User: Which part of the target does this binder cover? These are the two starting sequences.
Target, RNA polymerase subunit sigma-70 from a Chitinophagaceae bacterium: MPTTQEQHFIQQLQTHQAIVHKVCNMYVHHVTEREDLFQEISGQAWKAFASFRGDAKFSTWLYRVAINTAVAHYRKQKRTITTITADSFPTIAQSDDTLEKQQAIAMYKAIAALPPVDKALVMLYLDDFSYADIGETLGITANNVAVKMNRLKQKLKVDSEKILETL
Starting binder, a 64-residue minibinder: MENLTEKEFVEKFKELIIEKLPEEQRKIALKTADKMGKALFNVFFGHGYSLKVAFKAYVLHQFQ

Structure prediction before any mutation:
Amino acid sequence: MPTTQEQHFIQQLQTHQAIVHKVCNMYVHHVTEREDLFQEISGQAWKAFASFRGDAKFSTWLYRVAINTAVAHYRKQKRTITTITADSFPTIAQSDDTLEKQQAIAMYKAIAALPPVDKALVMLYLDDFSYADIGETLGITANNVAVKMNRLKQKLKVDSEKILETL
Amino acid sequence: MENLTEKEFVEKFKELIIEKLPEEQRKIALKTADKMGKALFNVFFGHGYSLKVAFKAYVLHQFQ
């Protein structure tokens, strides 16, 4: 028998499930592993929902749960995500010759190719999470976030330029 | 969250350029804003990233 809280959570998850699918697609390319990660994120979100106070939008909170769950999952398994070739934009890459489109594709691919923790760090940064919040989510200090972010900005510039040369 | 058309996304991208960037960067960004806004719409927004994320990724890459 679902409670009112369970009904509300299910409705909110259904409304915002695209966030969970996006995170799953960033970390997993095998269909069965992607469904497993989706279910793991959903379960972790339900467990954490009891303490969700509504200080943030549900979508923002769900995104944090999804990323933290995915990073913890792959940190434990010590897997490397290889999504560049599987989840690239073949239609966009094949159909658009504008410099701006190639630059956007190169930026996206450079982020997608990052190791799991680095990818999560960059994605949270781009979503305006503070370094303190990023550190709390990822289990590292705010100083470590700052050091990693400085390195990653330079790495992303170099990597996106290399990718752009191949477009 | 809004359903944004490409036109609406590009308009909001330009508004962020004017609102968030210093004058020197703003002038550079506006020269290509139509094409860059369309590119970010297709590449980032089309894969579920918000306008805010797309804008910040652009700024990071362009002006880091």

Advisor: It covers a mostly helical surface, possibly within a single domain of the full protein. Oily target residues (Met26, Ala104, Ile105, Met107, Tyr108, Ile111, Met123, Leu126, Leu156) sit among charged ones (Lys22, Glu100, Lys101, Asp128, Lys153, Lys157). Binder helix 2 lies along target residues 100 to 108, helix 3 reaches 125 to 128 and 153 to 160, and Tyr49, in the loop between those helices, meets Lys22, Met26, Tyr108 and Met123. Structures and outcomes here are computed, not measured: likely effects, but unverified.

User: Take the starting binder as the reference. In the first round, does aspartate in place of the binder's Tyr49 sacrifice binding strength?

Advisor: Yes, a large loss is predicted, and the reference stays. Tyr49 rests on target Lys22, Met26, Tyr108 and Met123. The model gives no reliable placement for the aspartate version, so its contacts can't be read. A likely reason is that a small, charged side chain can't replace an aromatic ring beside two methionines and a tyrosine.

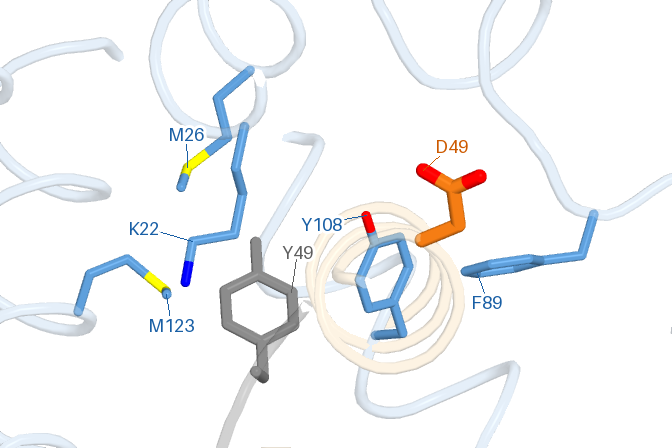
Tyr49 to aspartate, laid onto the earlier design's pose, with the old side chain gray, the new one orange and target residues Lys22, Met26, Phe89, Tyr108 and Met123 blue. Each close-up shows one of several predicted models, with close polar atoms joined by dashes; the discussion ignores those that don't recur across predictions.

User: Next, a double mutation: tryptophan in place of His47 on helix 2, and aspartate in place of Gln64 in the end loop. Does it strengthen how the binder holds onto the target?

Advisor: No, binding is predicted to get much weaker, so the reference is unchanged. His47 touches target Phe89 and Tyr108; Trp47 keeps Tyr108 but swaps Phe89 for Asn25 and Pro90. Gln64 lies against Lys153, while Asp64 makes only marginal contact with Lys153 and Lys157. The binder's Tyr49 also loses Met123. The bulk of tryptophan may disturb its surroundings, but the round can't separate the two mutations.

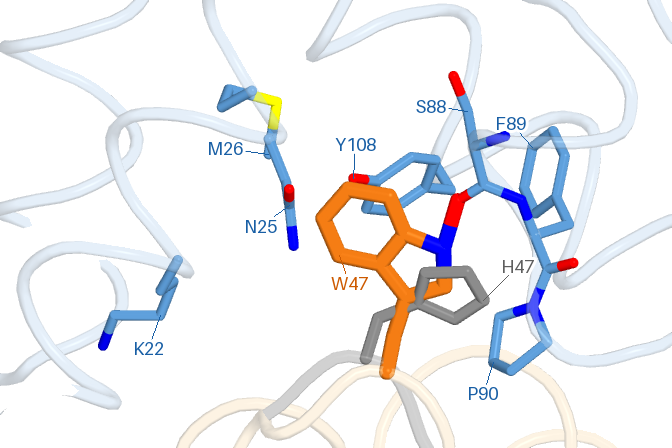
His47 to tryptophan, near target residues Lys22, Asn25, Met26, Ser88, Phe89, Pro90 and Tyr108.

User: Evaluate the effect of phenylalanine in place of Ala39, on helix 2, on the binder's affinity for the target.

Advisor: Predicted affinity decreases sharply, and the reference stands. Ala39 sits against target Glu100 and Lys101. With phenylalanine the model has no trustworthy pose to compare. Probably the ring is simply too big for a spot that alanine fills.

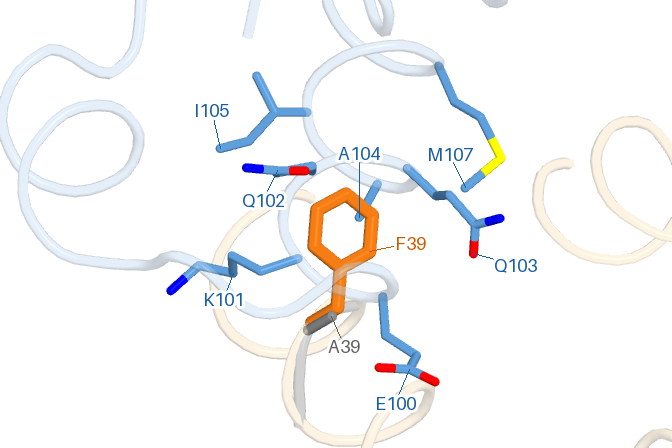
Ala39 to phenylalanine, laid onto the earlier design's pose, near target residues Glu100, Lys101, Gln102, Gln103, Ala104, Ile105 and Met107.

User: Does pairing aspartate in place of Asn42, on helix 2, with proline in place of Ala57, on helix 3, sacrifice binding strength?

Advisor: Yes, the model expects a heavy loss, and the reference is kept. Asn42 touches target Lys101 and Ala57 touches Leu126; neither replacement is placed reliably. Proline tends to disrupt helices, which makes it the likelier culprit, though the aspartate can't be cleared.

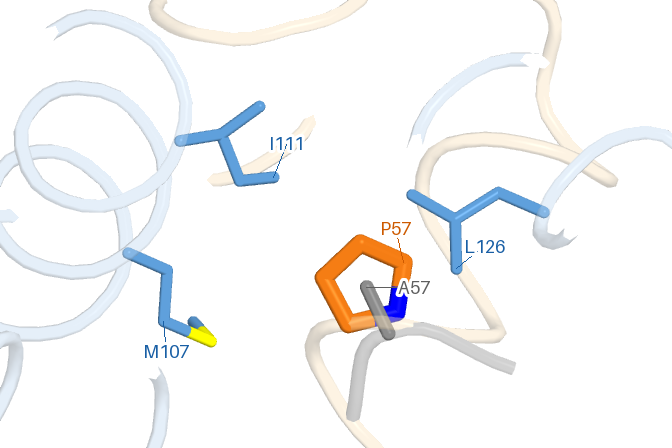
Ala57 to proline, near target residues Met107, Ile111 and Leu126.

User: Does tyrosine in place of Leu60, on helix 3, strengthen the binder's hold?

Advisor: No, the hold is predicted to be far weaker, so the reference remains. Leu60 lies against the target's Lys153. The tyrosine version has no dependable pose, so only size and polarity offer a clue: the larger, more polar ring may not suit this place.

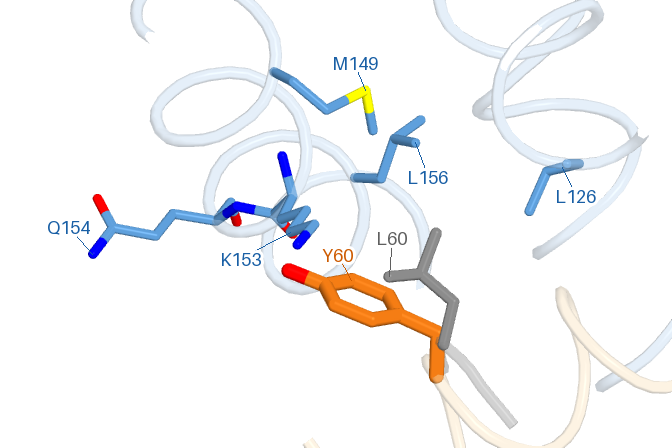
Leu60 to tyrosine, near target residues Leu126, Met149, Lys153, Gln154 and Leu156.

User: Evaluate the effect on affinity of phenylalanine in place of Val43, in helix 2.

Advisor: A large drop in affinity is predicted; the reference holds. Val43 touches target Phe89, Lys101, Ala104, Ile105 and Tyr108, making it one of the most connected binder residues. The replacement can't be placed with confidence. The ring may be too large for this crowded site.

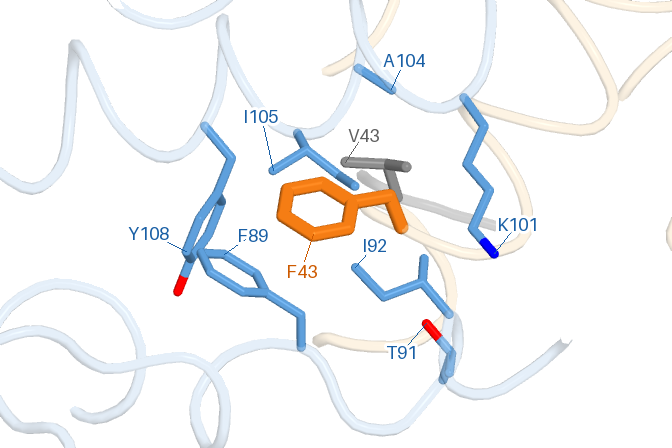
Val43 to phenylalanine, near target residues Phe89, Thr91, Ile92, Lys101, Ala104, Ile105 and Tyr108.

User: Leucine is a smaller step. Does putting it in place of Val43 sacrifice binding strength?

Advisor: Yes, and again the predicted loss is large, leaving the reference as it was. Leucine is as oily as valine and only slightly bigger, yet the model finds no reliable pose. That suggests the site is sensitive to side-chain size and shape, not just to oiliness.

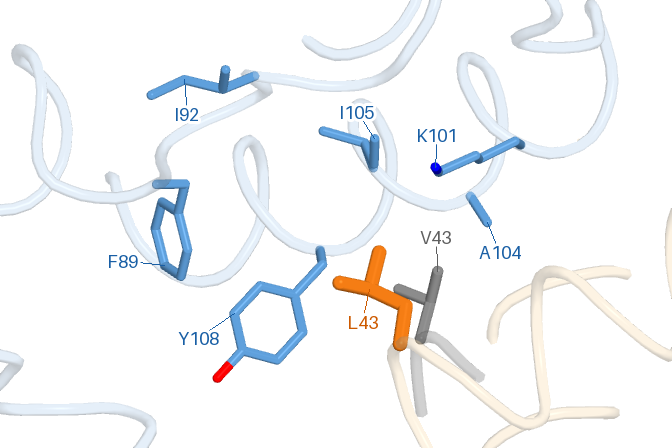
Val43 to leucine, near target residues Phe89, Ile92, Lys101, Ala104, Ile105 and Tyr108.

User: And methionine in place of Val43: does that strengthen the grip on the target?

Advisor: No, the grip is predicted to weaken greatly, and the reference is retained. This time there is a pose to read. Met43 keeps target Ala104, Ile105 and Tyr108 but loses Phe89 and Lys101. Elsewhere, Thr32 gains Glu100, while Tyr49 loses Met123 and Gln64 loses Lys153. Methionine's longer side chain probably fits less well here.

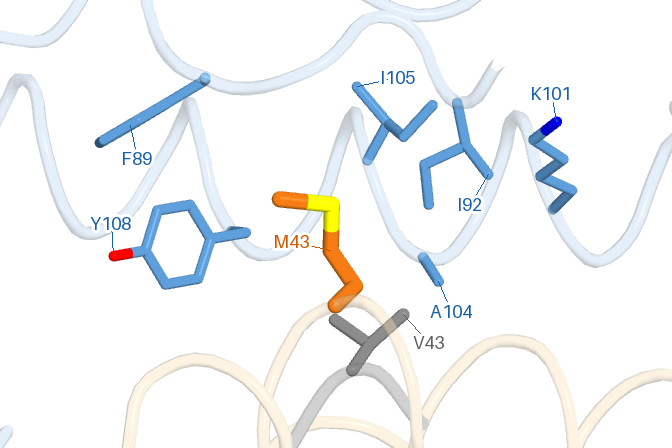
Val43 to methionine, near target residues Phe89, Ile92, Lys101, Ala104, Ile105 and Tyr108.

User: Evaluate the effect on affinity of phenylalanine in place of His61, on helix 3.

Advisor: Affinity is predicted to increase, and this design becomes the new reference. His61 touches target Met107 and hydrogen-bonds to Ser160. Phe61 gives up that bond but covers Met107, Ala110, Ile111, Leu156 and Ser160, and Leu60 gains Met149. An oily ring likely suits this largely oily patch better than a polar one.

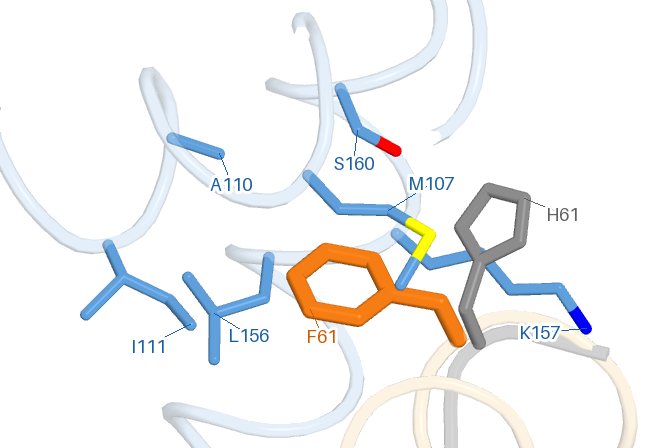
His61 to phenylalanine, near target residues Met107, Ala110, Ile111, Leu156, Lys157 and Ser160.

User: From the new reference, does arginine in place of Thr32, on helix 2, sacrifice binding strength?

Advisor: No, strength is predicted to hold about level, and the reference isn't replaced. Thr32 touches the target's Glu100; Arg32 adds a salt bridge to Glu100 and a hydrogen bond to Gln103. The contacts alone don't explain why these additions bring no clear gain.

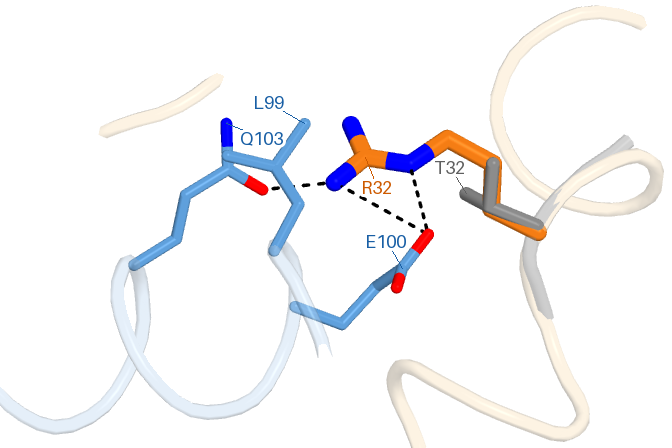
Thr32 to arginine, near target residues Leu99, Glu100 and Gln103.

User: Now tyrosine in place of Leu60 together with asparagine in place of Gln64. Does the pair strengthen binding?

Advisor: No, binding is predicted to be much weaker, so the reference carries on. Leu60 touches target Met149 and Lys153. Tyr60 loses Met149, keeps Lys153, adds Leu156 and hydrogen-bonds to the backbone of Lys153. Gln64's contact with Lys157 becomes marginal with asparagine. Tyrosine also did badly here alone, so its size and polarity may again be at fault, new hydrogen bond or not; the asparagine's share is unknown.

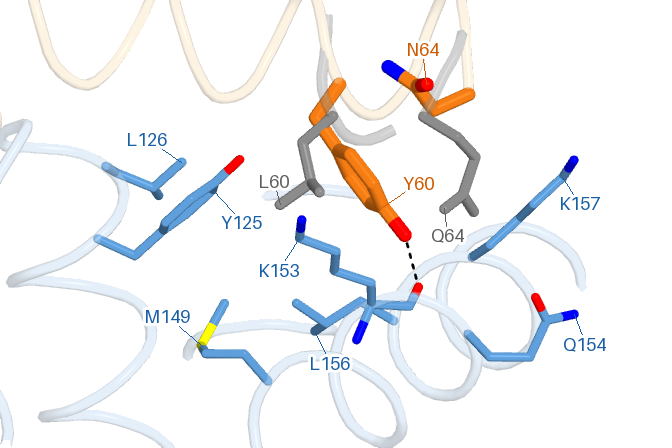
Leu60 to tyrosine and Gln64 to asparagine, near target residues Tyr125, Leu126, Met149, Lys153, Gln154, Leu156 and Lys157.

User: Evaluate the effect on affinity of tyrosine in place of Phe44, on helix 2, combined with alanine in place of Lys56, on helix 3.

Advisor: Predicted affinity falls a long way, and the reference stays put. Tyr44 keeps Phe44's contacts with target Met107 and Tyr108 and adds a hydrogen bond to Tyr108's backbone. Lys56 loses more: its salt bridge with Asp128, its hydrogen bond to Tyr125's backbone and its packing on both residues, leaving Ala56 only Leu126. Losing the positive charge opposite Asp128 plausibly hurts, but the mutations weren't separated.

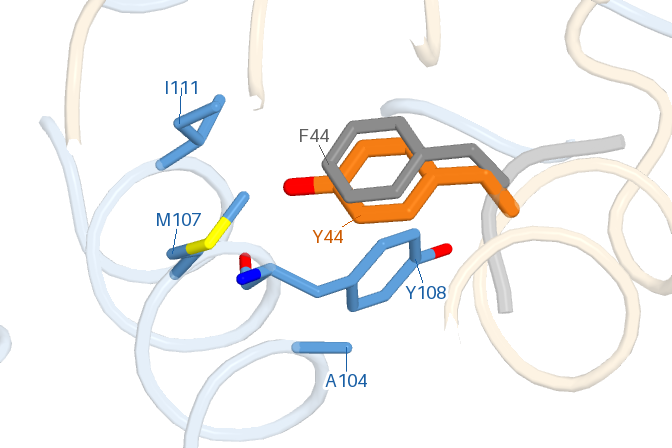
Phe44 to tyrosine, near target residues Ala104, Met107, Tyr108 and Ile111.

User: Does alanine in place of His47, with phenylalanine in place of Val53 on helix 3, sacrifice binding strength?

Advisor: No, strength is predicted to improve, and the double mutant becomes the reference. His47 touches the target's Tyr108; Ala47 drops that, and its backbone hydrogen-bonds to Asn25. Val53 touches Leu126 and Asp127, and Phe53 adds Met123. Tyr49 also gains a hydrogen bond to Lys22's backbone. The larger oily surface of Phe53 may help, though the credit can't be divided.

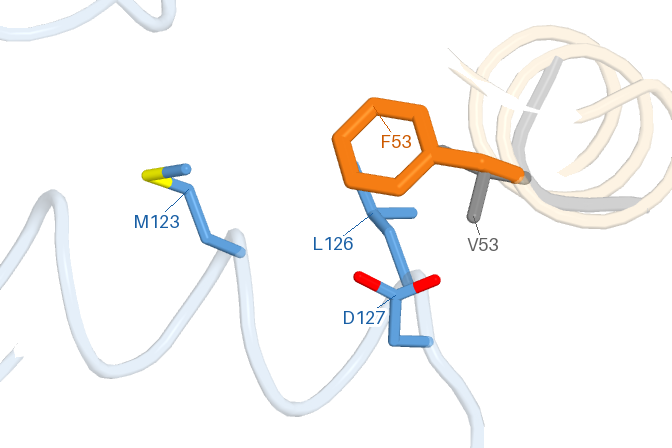
Val53 to phenylalanine, near target residues Met123, Leu126 and Asp127.

User: From there, does methionine in place of Phe53, plus tyrosine in place of Leu60, strengthen the hold?

Advisor: No, a much weaker hold is predicted, and the reference is untouched. Met53 keeps target Leu126 and Asp127 but trades Met123 for Lys22, and Tyr49 loses its hydrogen bond to Lys22's backbone. Tyr60 keeps Lys153, adds Leu156 and hydrogen-bonds to Lys153's backbone. Tyr60 is the likelier problem, given its result alone; the effect of Met53 stays open.

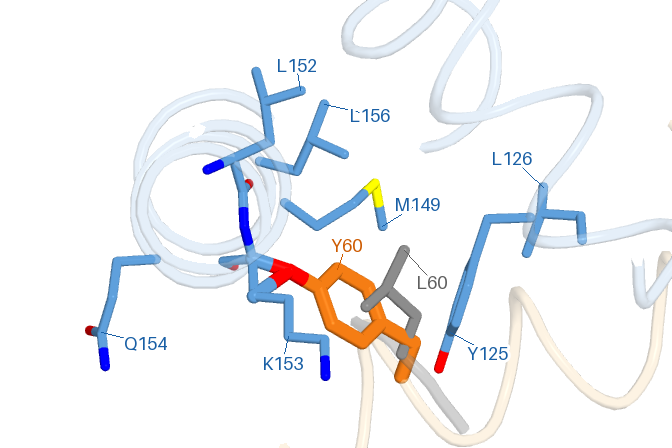
Leu60 to tyrosine, near target residues Tyr125, Leu126, Met149, Leu152, Lys153, Gln154 and Leu156.

User: Evaluate the effect on affinity of isoleucine in place of Lys56 with methionine in place of Phe61.

Advisor: Affinity is predicted to decrease, plainly though not drastically, so the reference stays. Ile56 keeps the target's Leu126 but loses Tyr125 and the salt bridge with Asp128. Met61 keeps Met107, Ile111, Leu156 and Ser160 but loses Ala110. Binder residues Met36, Tyr58 and Gln62 all gain Met107, evidently without making up the difference. The lost charge pairing is a plausible cause, but not an isolated one.

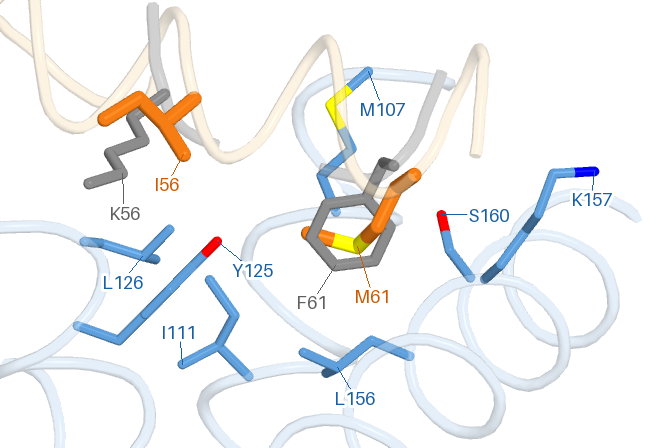
Lys56 to isoleucine and Phe61 to methionine, near target residues Met107, Ile111, Tyr125, Leu126, Leu156, Lys157 and Ser160.

User: Does glutamate in place of Gln64 sacrifice binding strength?

Advisor: No, strength is predicted to stay about the same, and the reference is kept. Gln64 hydrogen-bonds to the target's Lys153; Glu64 only grazes Lys153 and Lys157. Opposite charges should attract, but no salt bridge forms in the model, which may be why nothing is gained.

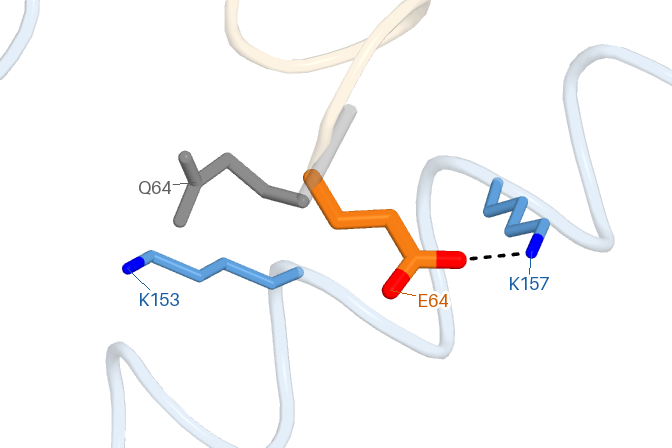
Gln64 to glutamate, near target residues Lys153 and Lys157.

User: Which design is best overall?

Advisor: The reference carrying Ala47, Phe53 and Phe61, predicted to be far better than the starting binder.
Best design: MENLTEKEFVEKFKELIIEKLPEEQRKIALKTADKMGKALFNVFFGAGYSLKFAFKAYVLFQFQ

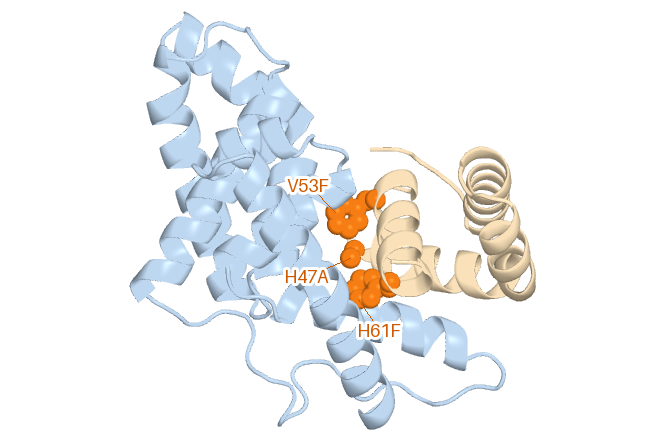
The whole final complex, target pale blue and binder pale orange, with the side chains that differ from the start as orange spheres.

User: So what does this target want from a binder?

Advisor: The predictions favor a close-fitting oily core with a few well-placed polar contacts. On helix 2, keep valine at 43, against Ala104, Ile105 and Tyr108: phenylalanine, leucine and methionine all fail there. Keep position 39 small, beside Glu100 and Lys101. In the loop, keep the aromatic Tyr49 over Lys22, Met26 and Tyr108, and avoid aspartate.

On helix 3, position 61 favors phenylalanine over histidine against Met107, Ile111 and Leu156, and position 60 favors leucine over tyrosine beside Lys153. Lysine at 56 looks worth keeping for Asp128 and Tyr125's backbone, though both replacements were tested only in pairs. Phenylalanine at 53 and alanine at 47 work together, with their separate shares unknown. Avoid proline at 57, with some doubt because it too came in a pair. Extra polar contacts at the edge promise less: arginine at 32 and glutamate at 64 change little.